The site on this target, a ribonuclease P protein component from Pseudomonadota, mixes two kinds of chemistry. Long, positively charged arginine and lysine side chains lie near exposed hydrophobic ones, spread over helix, strand and loop. A binder has to accommodate both, and any charge it buries gives up favourable contact with water. The binder here is a nanobody, and all the structures and binding changes that follow are computational predictions rather than observations.

Target sequence: MQRLTKHQRIRTRPEYGRVFNQSKKIHSPHFTLLVHWTMQDQPARLGLIISKKAAPKAVDRNRIKRLVRESFRRQKSLKAADYVVVAKPSVKQLTNQQVLTCLQHLWQRI

Starting nanobody: QVKLEESGGGLVQAGGSLRLSCAASGSISSIYYMGWFRQAPGKEREFVADIIIDNGSIYYADSVKGRFTIYRDNYKNTVYLQMNSLKPEDTAVYYCNALDLDTEREYWGQGTQVTVSS

Numbering runs sequentially along each chain, not by an antibody scheme, and mutations are always in the nanobody. In the starting model, CDR1 and CDR2 reach the target's helical Arg13 and its loop from Ser51 to Lys53. CDR3 lies across the target's helical Phe20 and strand residues Lys25, Thr32 and Ile49. The starting design is the first running best.

## Mutant 1: S29G+Y33D

With S29G+Y33D, predicted binding improves relative to the running best. In CDR1, Tyr33 only packed against target Arg13, whereas Asp33 adds a salt bridge, taking over from the binder's Asp50. Binder Asn97 and Leu99 also engage that arginine, and framework Phe37 reaches target Pro14. Ser29 had no steady contact, and Gly29 just brushes target Lys53, which loses its hydrogen bond to binder Ser30. The new charge pairing is the likelier source of the gain, though this mutant cannot separate the two changes. Both are carried forward.

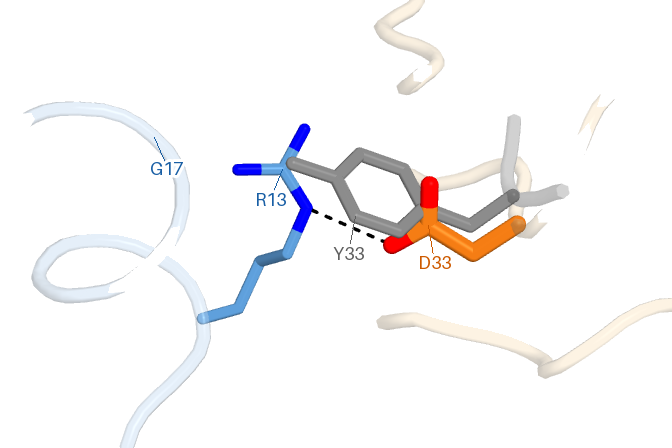
Y33D beside target Arg13 and Gly17, with the old side chain gray, the new one orange and target residues blue. These views use one predicted model apiece and draw its polar contacts as dashes; the text goes by what most predictions agree on, which may be fewer bonds.

## Mutant 2: D54T+L101V

D54T+L101V renders the binder less potent in the prediction. Asp54 in CDR2 packed against target Lys52 and made hydrogen bonds with it involving both backbones; Thr54 rests on target Ser51 instead. Leu101 in CDR3 covered target Phe20 and Ile49, but the shorter valine only grazes Ile49, Ser51 and Val86. The pose shifts, and either loss could be responsible. Neither mutation is kept.

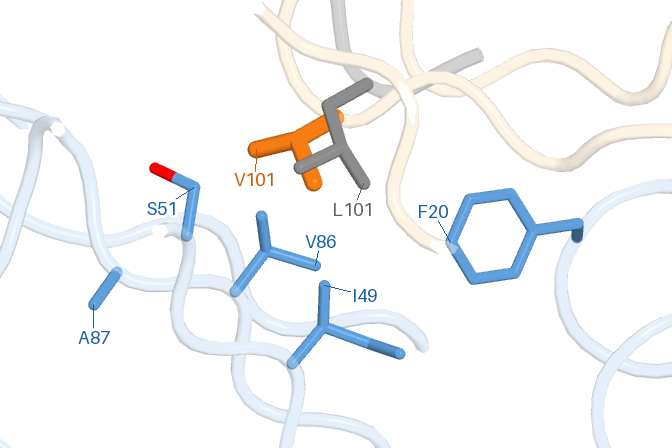
L101V with target Phe20, Ile49, Ser51, Val86 and Ala87.

## Mutant 3: D33E+E104I

After D33E+E104I, the predicted affinity is much lower. No reliable complex emerges, so there are no new contacts to read. Glutamate keeps the charge that Asp33 offered target Arg13 but lengthens its reach. Isoleucine replaces a CDR3 glutamate that packed against and hydrogen-bonded to target Lys25 and Thr32. Blame cannot be assigned, and the running best stands.

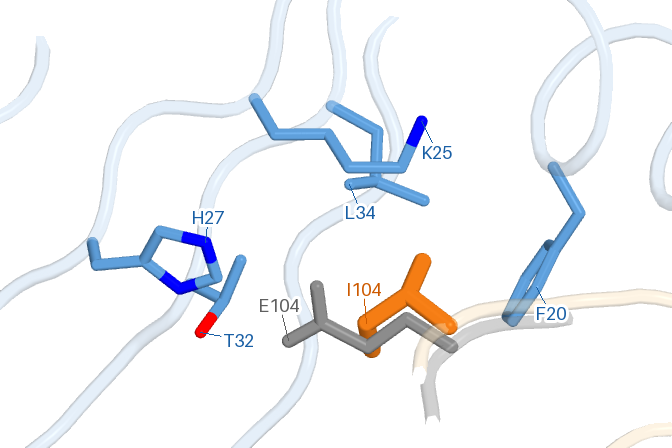
E104I among target Phe20, Lys25, His27, Thr32 and Leu34.

## Mutant 4: L101P

For L101P, computed binding weakens greatly relative to the running best, and the mutation is dropped. The model cannot place this nanobody with confidence. Proline probably lacks leucine's reach to target Phe20 and Ile49, and its ring may also force CDR3 into another shape.

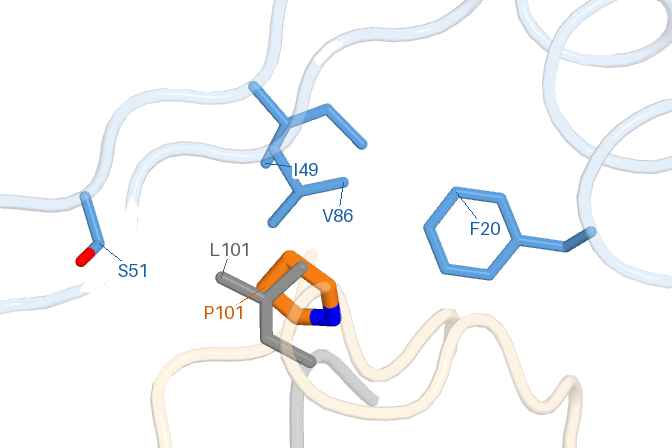
L101P laid onto the earlier pose, with target Phe20, Ile49, Ser51 and Val86.

## Mutant 5: D50P+E104D

D50P+E104D is predicted to make the binder far less potent, with no dependable pose. Binder Asp50 packed against target Arg13, and a proline there could distort the start of CDR2. Aspartate at 104 keeps the charge but may fall short of target Thr32. Either could be enough, and both are discarded.

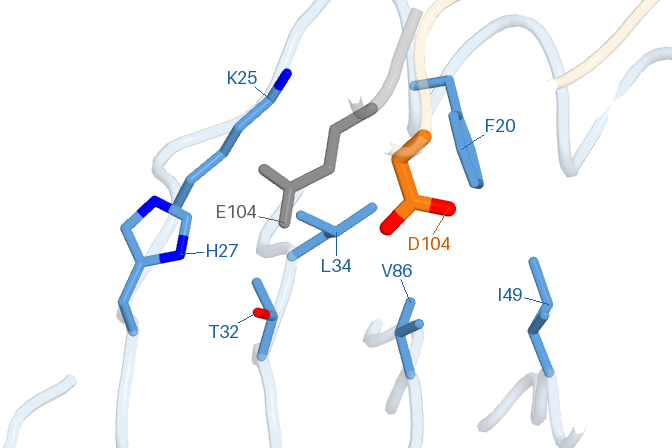
E104D laid onto the earlier pose, with target Phe20, Lys25, His27, Thr32, Leu34, Ile49 and Val86.

## Mutant 6: D54N+R105Q

After D54N+R105Q, the expected affinity is much lower, and the binding mode is unresolved. Asparagine preserves the shape of Asp54 but removes its charge beside target Lys52. Arg105 in CDR3 only skimmed target Phe20, which makes position 54 the more obvious suspect, although the arginine might support its own loop. The pair is not retained.

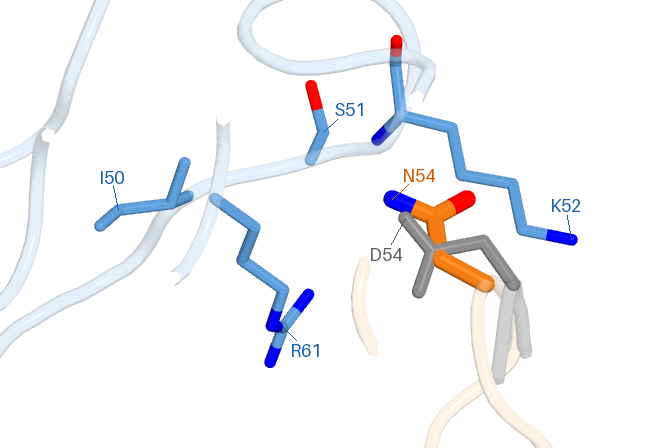
D54N laid onto the earlier pose, with target Ile50, Ser51, Lys52 and Arg61.

## Mutant 7: Y32L+R105F

With Y32L+R105F, modelled binding is greatly weakened relative to the running best, which stays in place. The CDR1 ring of Tyr32 lay against target Ile49, and Arg105 had just its marginal contact with target Phe20. Both replacements are hydrophobic, as those neighbours are, yet no convincing complex forms. The old contacts do not explain a loss this large.

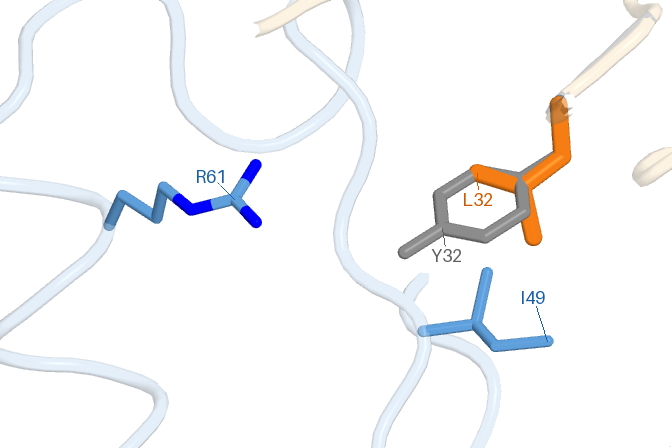
Y32L laid onto the earlier pose, with target Ile49 and Arg61.

## Mutant 8: D54I+E106G

D54I+E106G renders the binder far less potent in the model and is set aside. Besides the hold of Asp54 on target Lys52, it gives up Glu106 in CDR3, which formed a salt bridge with target Arg13, packed against Gly17 and hydrogen-bonded to Asn21. Stripping two acids from beside basic residues plausibly explains why no trustworthy pose remains.

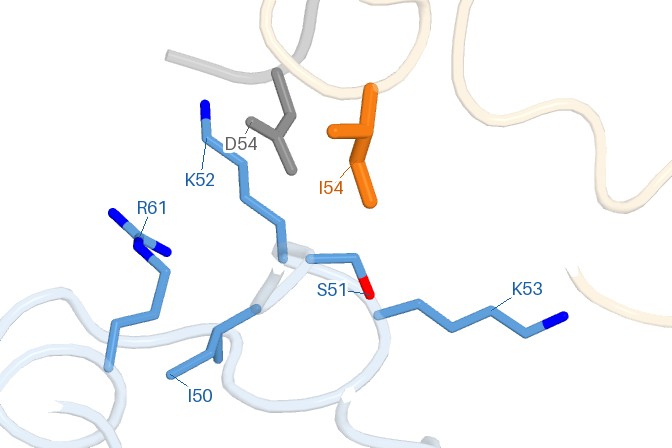
D54I with target Ile50, Ser51, Lys52, Lys53 and Arg61.

## Mutant 9: N55D

After N55D, the predicted affinity is higher. Asn55 in CDR2 had no steady contact, and Asp55 makes only a glancing one with target Lys52. With so little direct contact and almost no change in shape, the gain probably comes from longer-range attraction to this basic loop. N55D joins the running best.

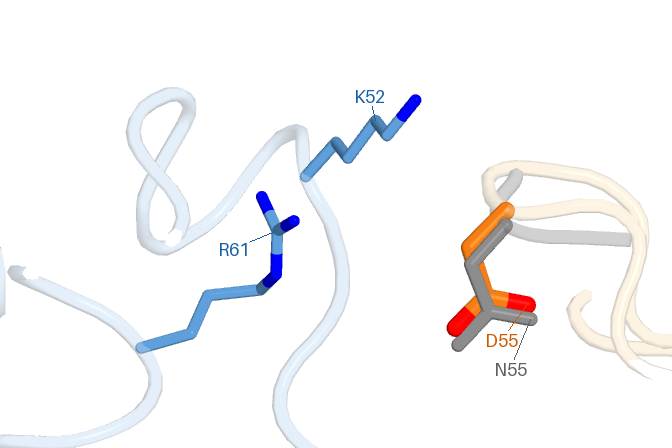
N55D near target Lys52 and Arg61.

## Mutant 10: D33Y+E104I

For D33Y+E104I, predicted binding is much weaker than for the running best, and the complex is poorly defined. Restoring tyrosine removes the Asp33 salt bridge to target Arg13, while isoleucine cannot make the Glu104 hydrogen bond to target Thr32. As in mutant 3, E104I comes with a change at 33, so its own effect is unknown. Neither is kept.

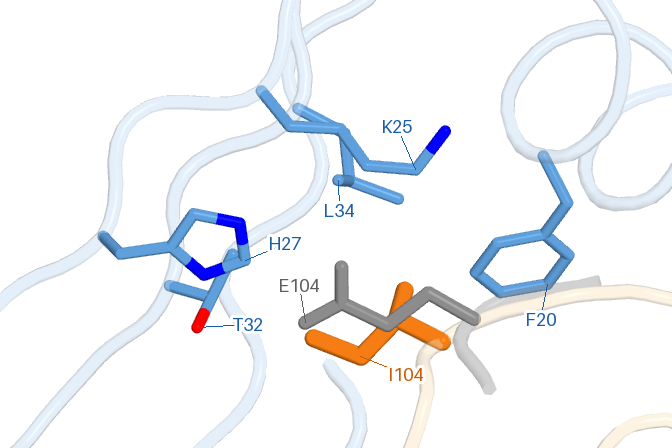
E104I beside target Phe20, Lys25, His27, Thr32 and Leu34.

## Mutant 11: Y32F+D33Y

Y32F+D33Y makes the binder far less potent by prediction and is discarded. Phe32 keeps the packing on target Ile49 and adds Ser51. Tyr33 packs against target Arg13, and the salt bridge returns to binder Asp50. Binder Asn97 and Leu99 lose that arginine, and the Gly29 backbone loses a hydrogen bond to target Lys53. This largely undoes the arrangement in mutant 1, pointing to position 33, though Y32F is not cleared.

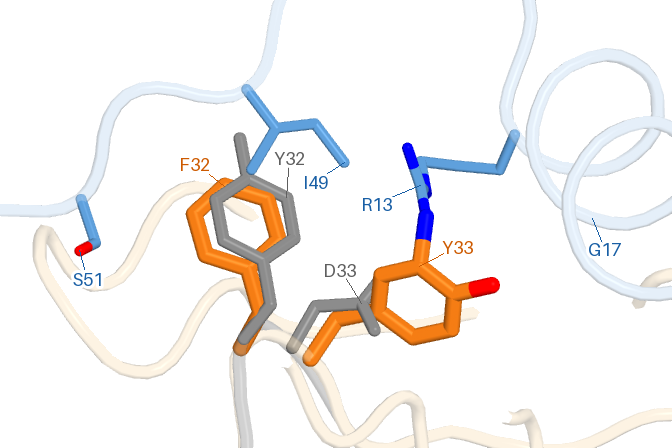
Y32F+D33Y with target Arg13, Gly17, Ile49 and Ser51.

## Mutant 12: G29Q

After G29Q, the computed affinity is about the same. Position 29 hydrogen-bonds to target Lys53 through its backbone, which glutamine does just as glycine did. Binder Asp54 loses some packing on target Ser51, at no apparent cost. With nothing gained, Gly29 stays.

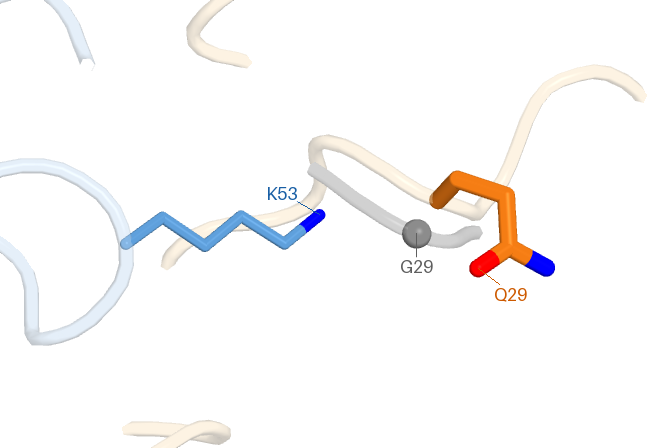
G29Q beside target Lys53.

## Mutant 13: N97E+E104D

With N97E+E104D, predicted binding falls far below that of the running best, and no pose can be trusted. Asn97 in CDR3 hydrogen-bonded to target Arg13. Glutamate might seem a natural partner, but that arginine already has binder Asp33, Asp50 and Glu106 around it, and another acid may repel them. Shortening Glu104 beside target Thr32 is equally suspect, having featured in mutant 5. Both are dropped.

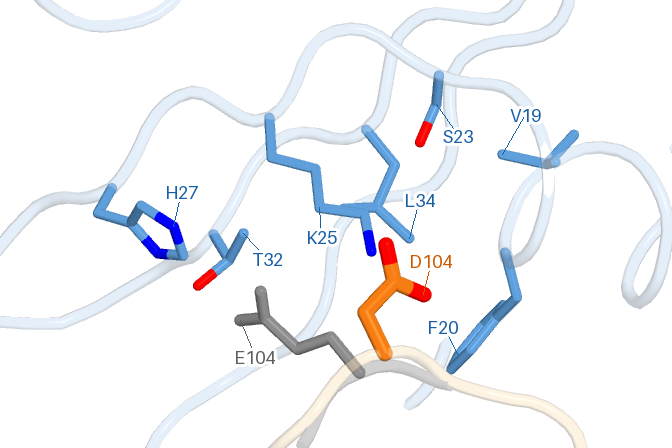
E104D laid onto the earlier pose, with target Val19, Phe20, Ser23, Lys25, His27, Thr32 and Leu34.

## Mutant 14: L99W+E106L

L99W+E106L is expected to render the binder far less potent, and yields no credible complex. Leu99 in CDR3 fitted against both target Arg13 and Phe20, where tryptophan may be too bulky. Leucine at 106 also forfeits a salt bridge to that arginine. The two effects cannot be separated, and the running best is unchanged.

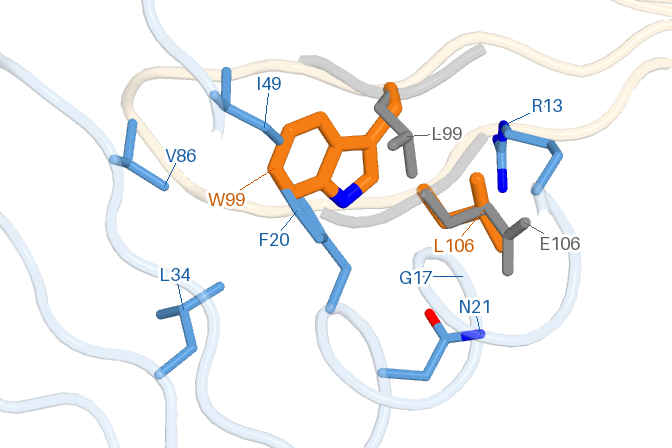
L99W+E106L laid onto the earlier pose, with target Arg13, Gly17, Phe20, Asn21, Leu34, Ile49 and Val86.

## Mutant 15: D33S

After D33S, the predicted affinity is much lower. Here position 33 changes alone, and its salt bridge to target Arg13 dwindles to a faint contact. Binder Asp50 resumes its own salt bridge and Phe37 packs against the arginine, but evidently neither compensates. A small polar side chain is not enough, which argues that the carboxylate matters at this particular spot. Asp33 stays.

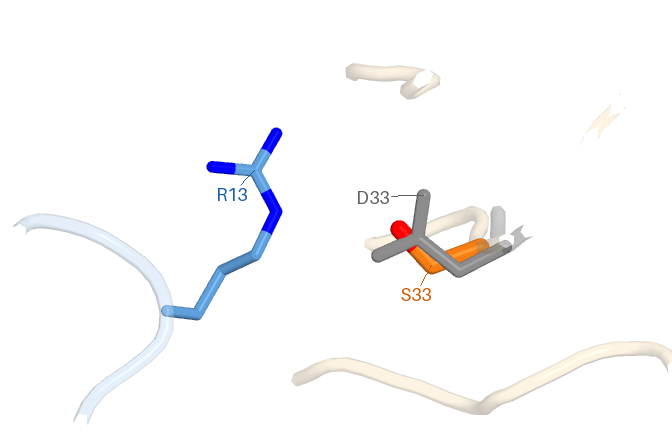
D33S beside target Arg13.

## Mutant 16: D33F+E104S

For D33F+E104S, modelled binding weakens greatly relative to the running best, leaving the pose uncertain. Phenylalanine cannot form the salt bridge to target Arg13, and serine offers little of the Glu104 packing on target Lys25 and Thr32. Given mutant 15, losing Asp33 could account for the result by itself. Neither mutation goes forward.

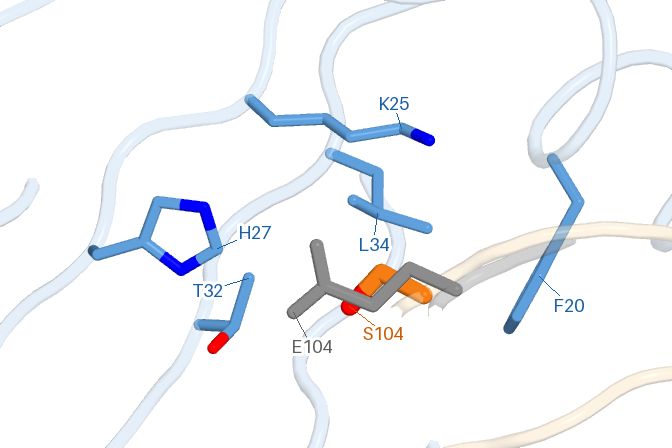
E104S among target Phe20, Lys25, His27, Thr32 and Leu34.

## Mutant 17: N97F

N97F leaves the binder neither more nor less potent, as far as the prediction can tell. The hydrogen bond to target Arg13 gives way to packing by the ring. Meanwhile binder Leu99, Leu101 and Asp54 lose contact with target Arg13, Phe20 and Ser51, respectively. Gains and losses seem to cancel, so that hydrogen bond looks replaceable. Asn97 is retained.

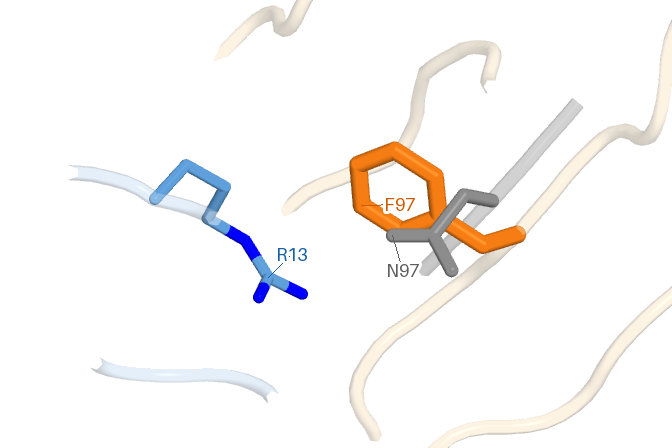
N97F beside target Arg13.

## Mutant 18: S30A+L99W

After S30A+L99W, the computed affinity is much lower, with no well-defined complex. Ser30 in CDR1 had only a slight contact with target Lys53, whereas Leu99 packed against target Arg13 and Phe20. Crowding by tryptophan is the likelier cause and would fit mutant 14, although L99W is not tested alone. Both are discarded.

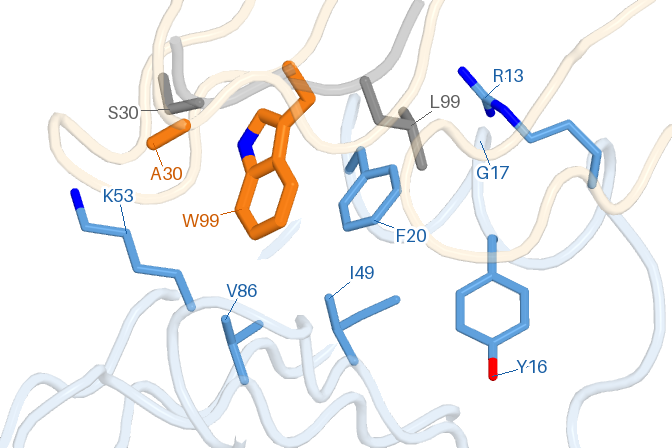
S30A+L99W laid onto the earlier pose, with target Arg13, Tyr16, Gly17, Phe20, Ile49, Lys53 and Val86.

## Mutant 19: S30G+E104L

With S30G+E104L, predicted binding improves relative to the running best. Gly30 brushes target Lys53 just as serine did. Leu104 gives up both hydrogen bonds of Glu104, to target Lys25 and Thr32, but still packs against those residues and now reaches Val86. Binder Asp54 loses its contact with target Ser51.

Leucine may suit this partly hydrophobic strand surface by covering it without burying a charge, although Gly30 could contribute through loop flexibility. The earlier isoleucine mutants do not contradict this, since both also lost Asp33. Both mutations are kept.

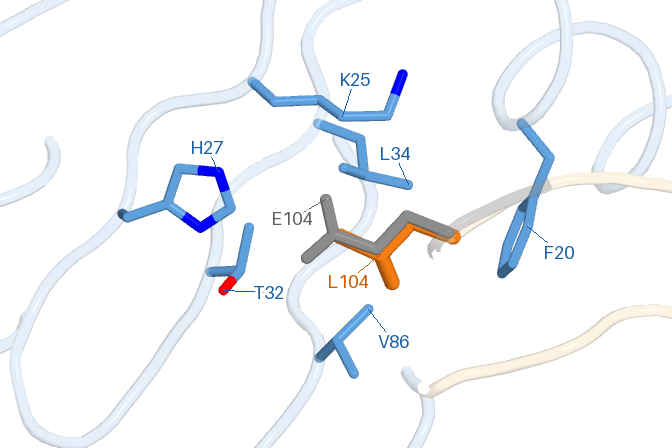
E104L among target Phe20, Lys25, His27, Thr32, Leu34 and Val86.

## The overall best

Mutant 19 is the best design, carrying S29G+S30G+Y33D+N55D+E104L. It is predicted to bind far better than the starting nanobody, with a confidently modelled interface.

Final nanobody: QVKLEESGGGLVQAGGSLRLSCAASGSIGGIYDMGWFRQAPGKEREFVADIIIDDGSIYYADSVKGRFTIYRDNYKNTVYLQMNSLKPEDTAVYYCNALDLDTLREYWGQGTQVTVSS

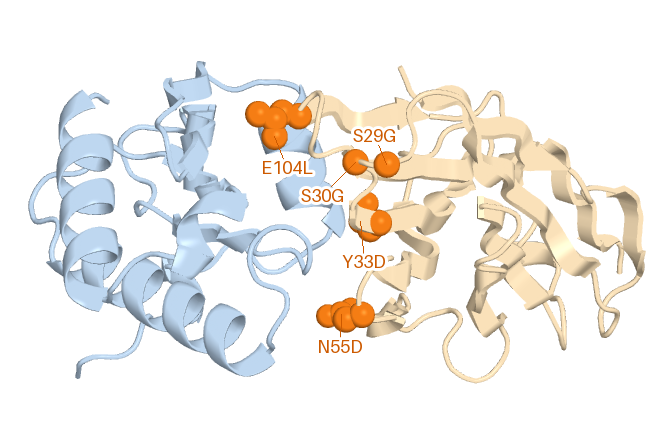
The whole final complex, with the target pale blue, the binder pale orange and side chains that differ from the start as orange spheres.

## What this target wants

The predictions favor a well-placed acid against target Arg13. Binder Asp33 is the best-supported choice, with Glu106 supplying a second salt bridge and Phe37, Phe47, Asp50 and Leu99 packing around the arginine. Position 97 accepts either asparagine or phenylalanine.

At the target's basic loop, they favor negative charge in CDR2: Asp54 against Lys52, with Asp55 nearby. The evidence for Asp55 is direct, while Asp54 was only replaced in double mutants. Position 29 holds target Lys53 through its backbone and tolerates glycine or glutamine.

Across target Phe20, Ile49 and Val86, they favor medium-sized hydrophobic side chains, namely the binder's leucines at 99, 101 and 104, with its Tyr32 ring also on Ile49.

The clearest things to avoid are removing the carboxylate at binder position 33 and putting proline at 101. Tryptophan at 99, aspartate at 104 and uncharged residues at 54 or 106 also accompany predicted losses, but always alongside another mutation, so those warnings are less certain.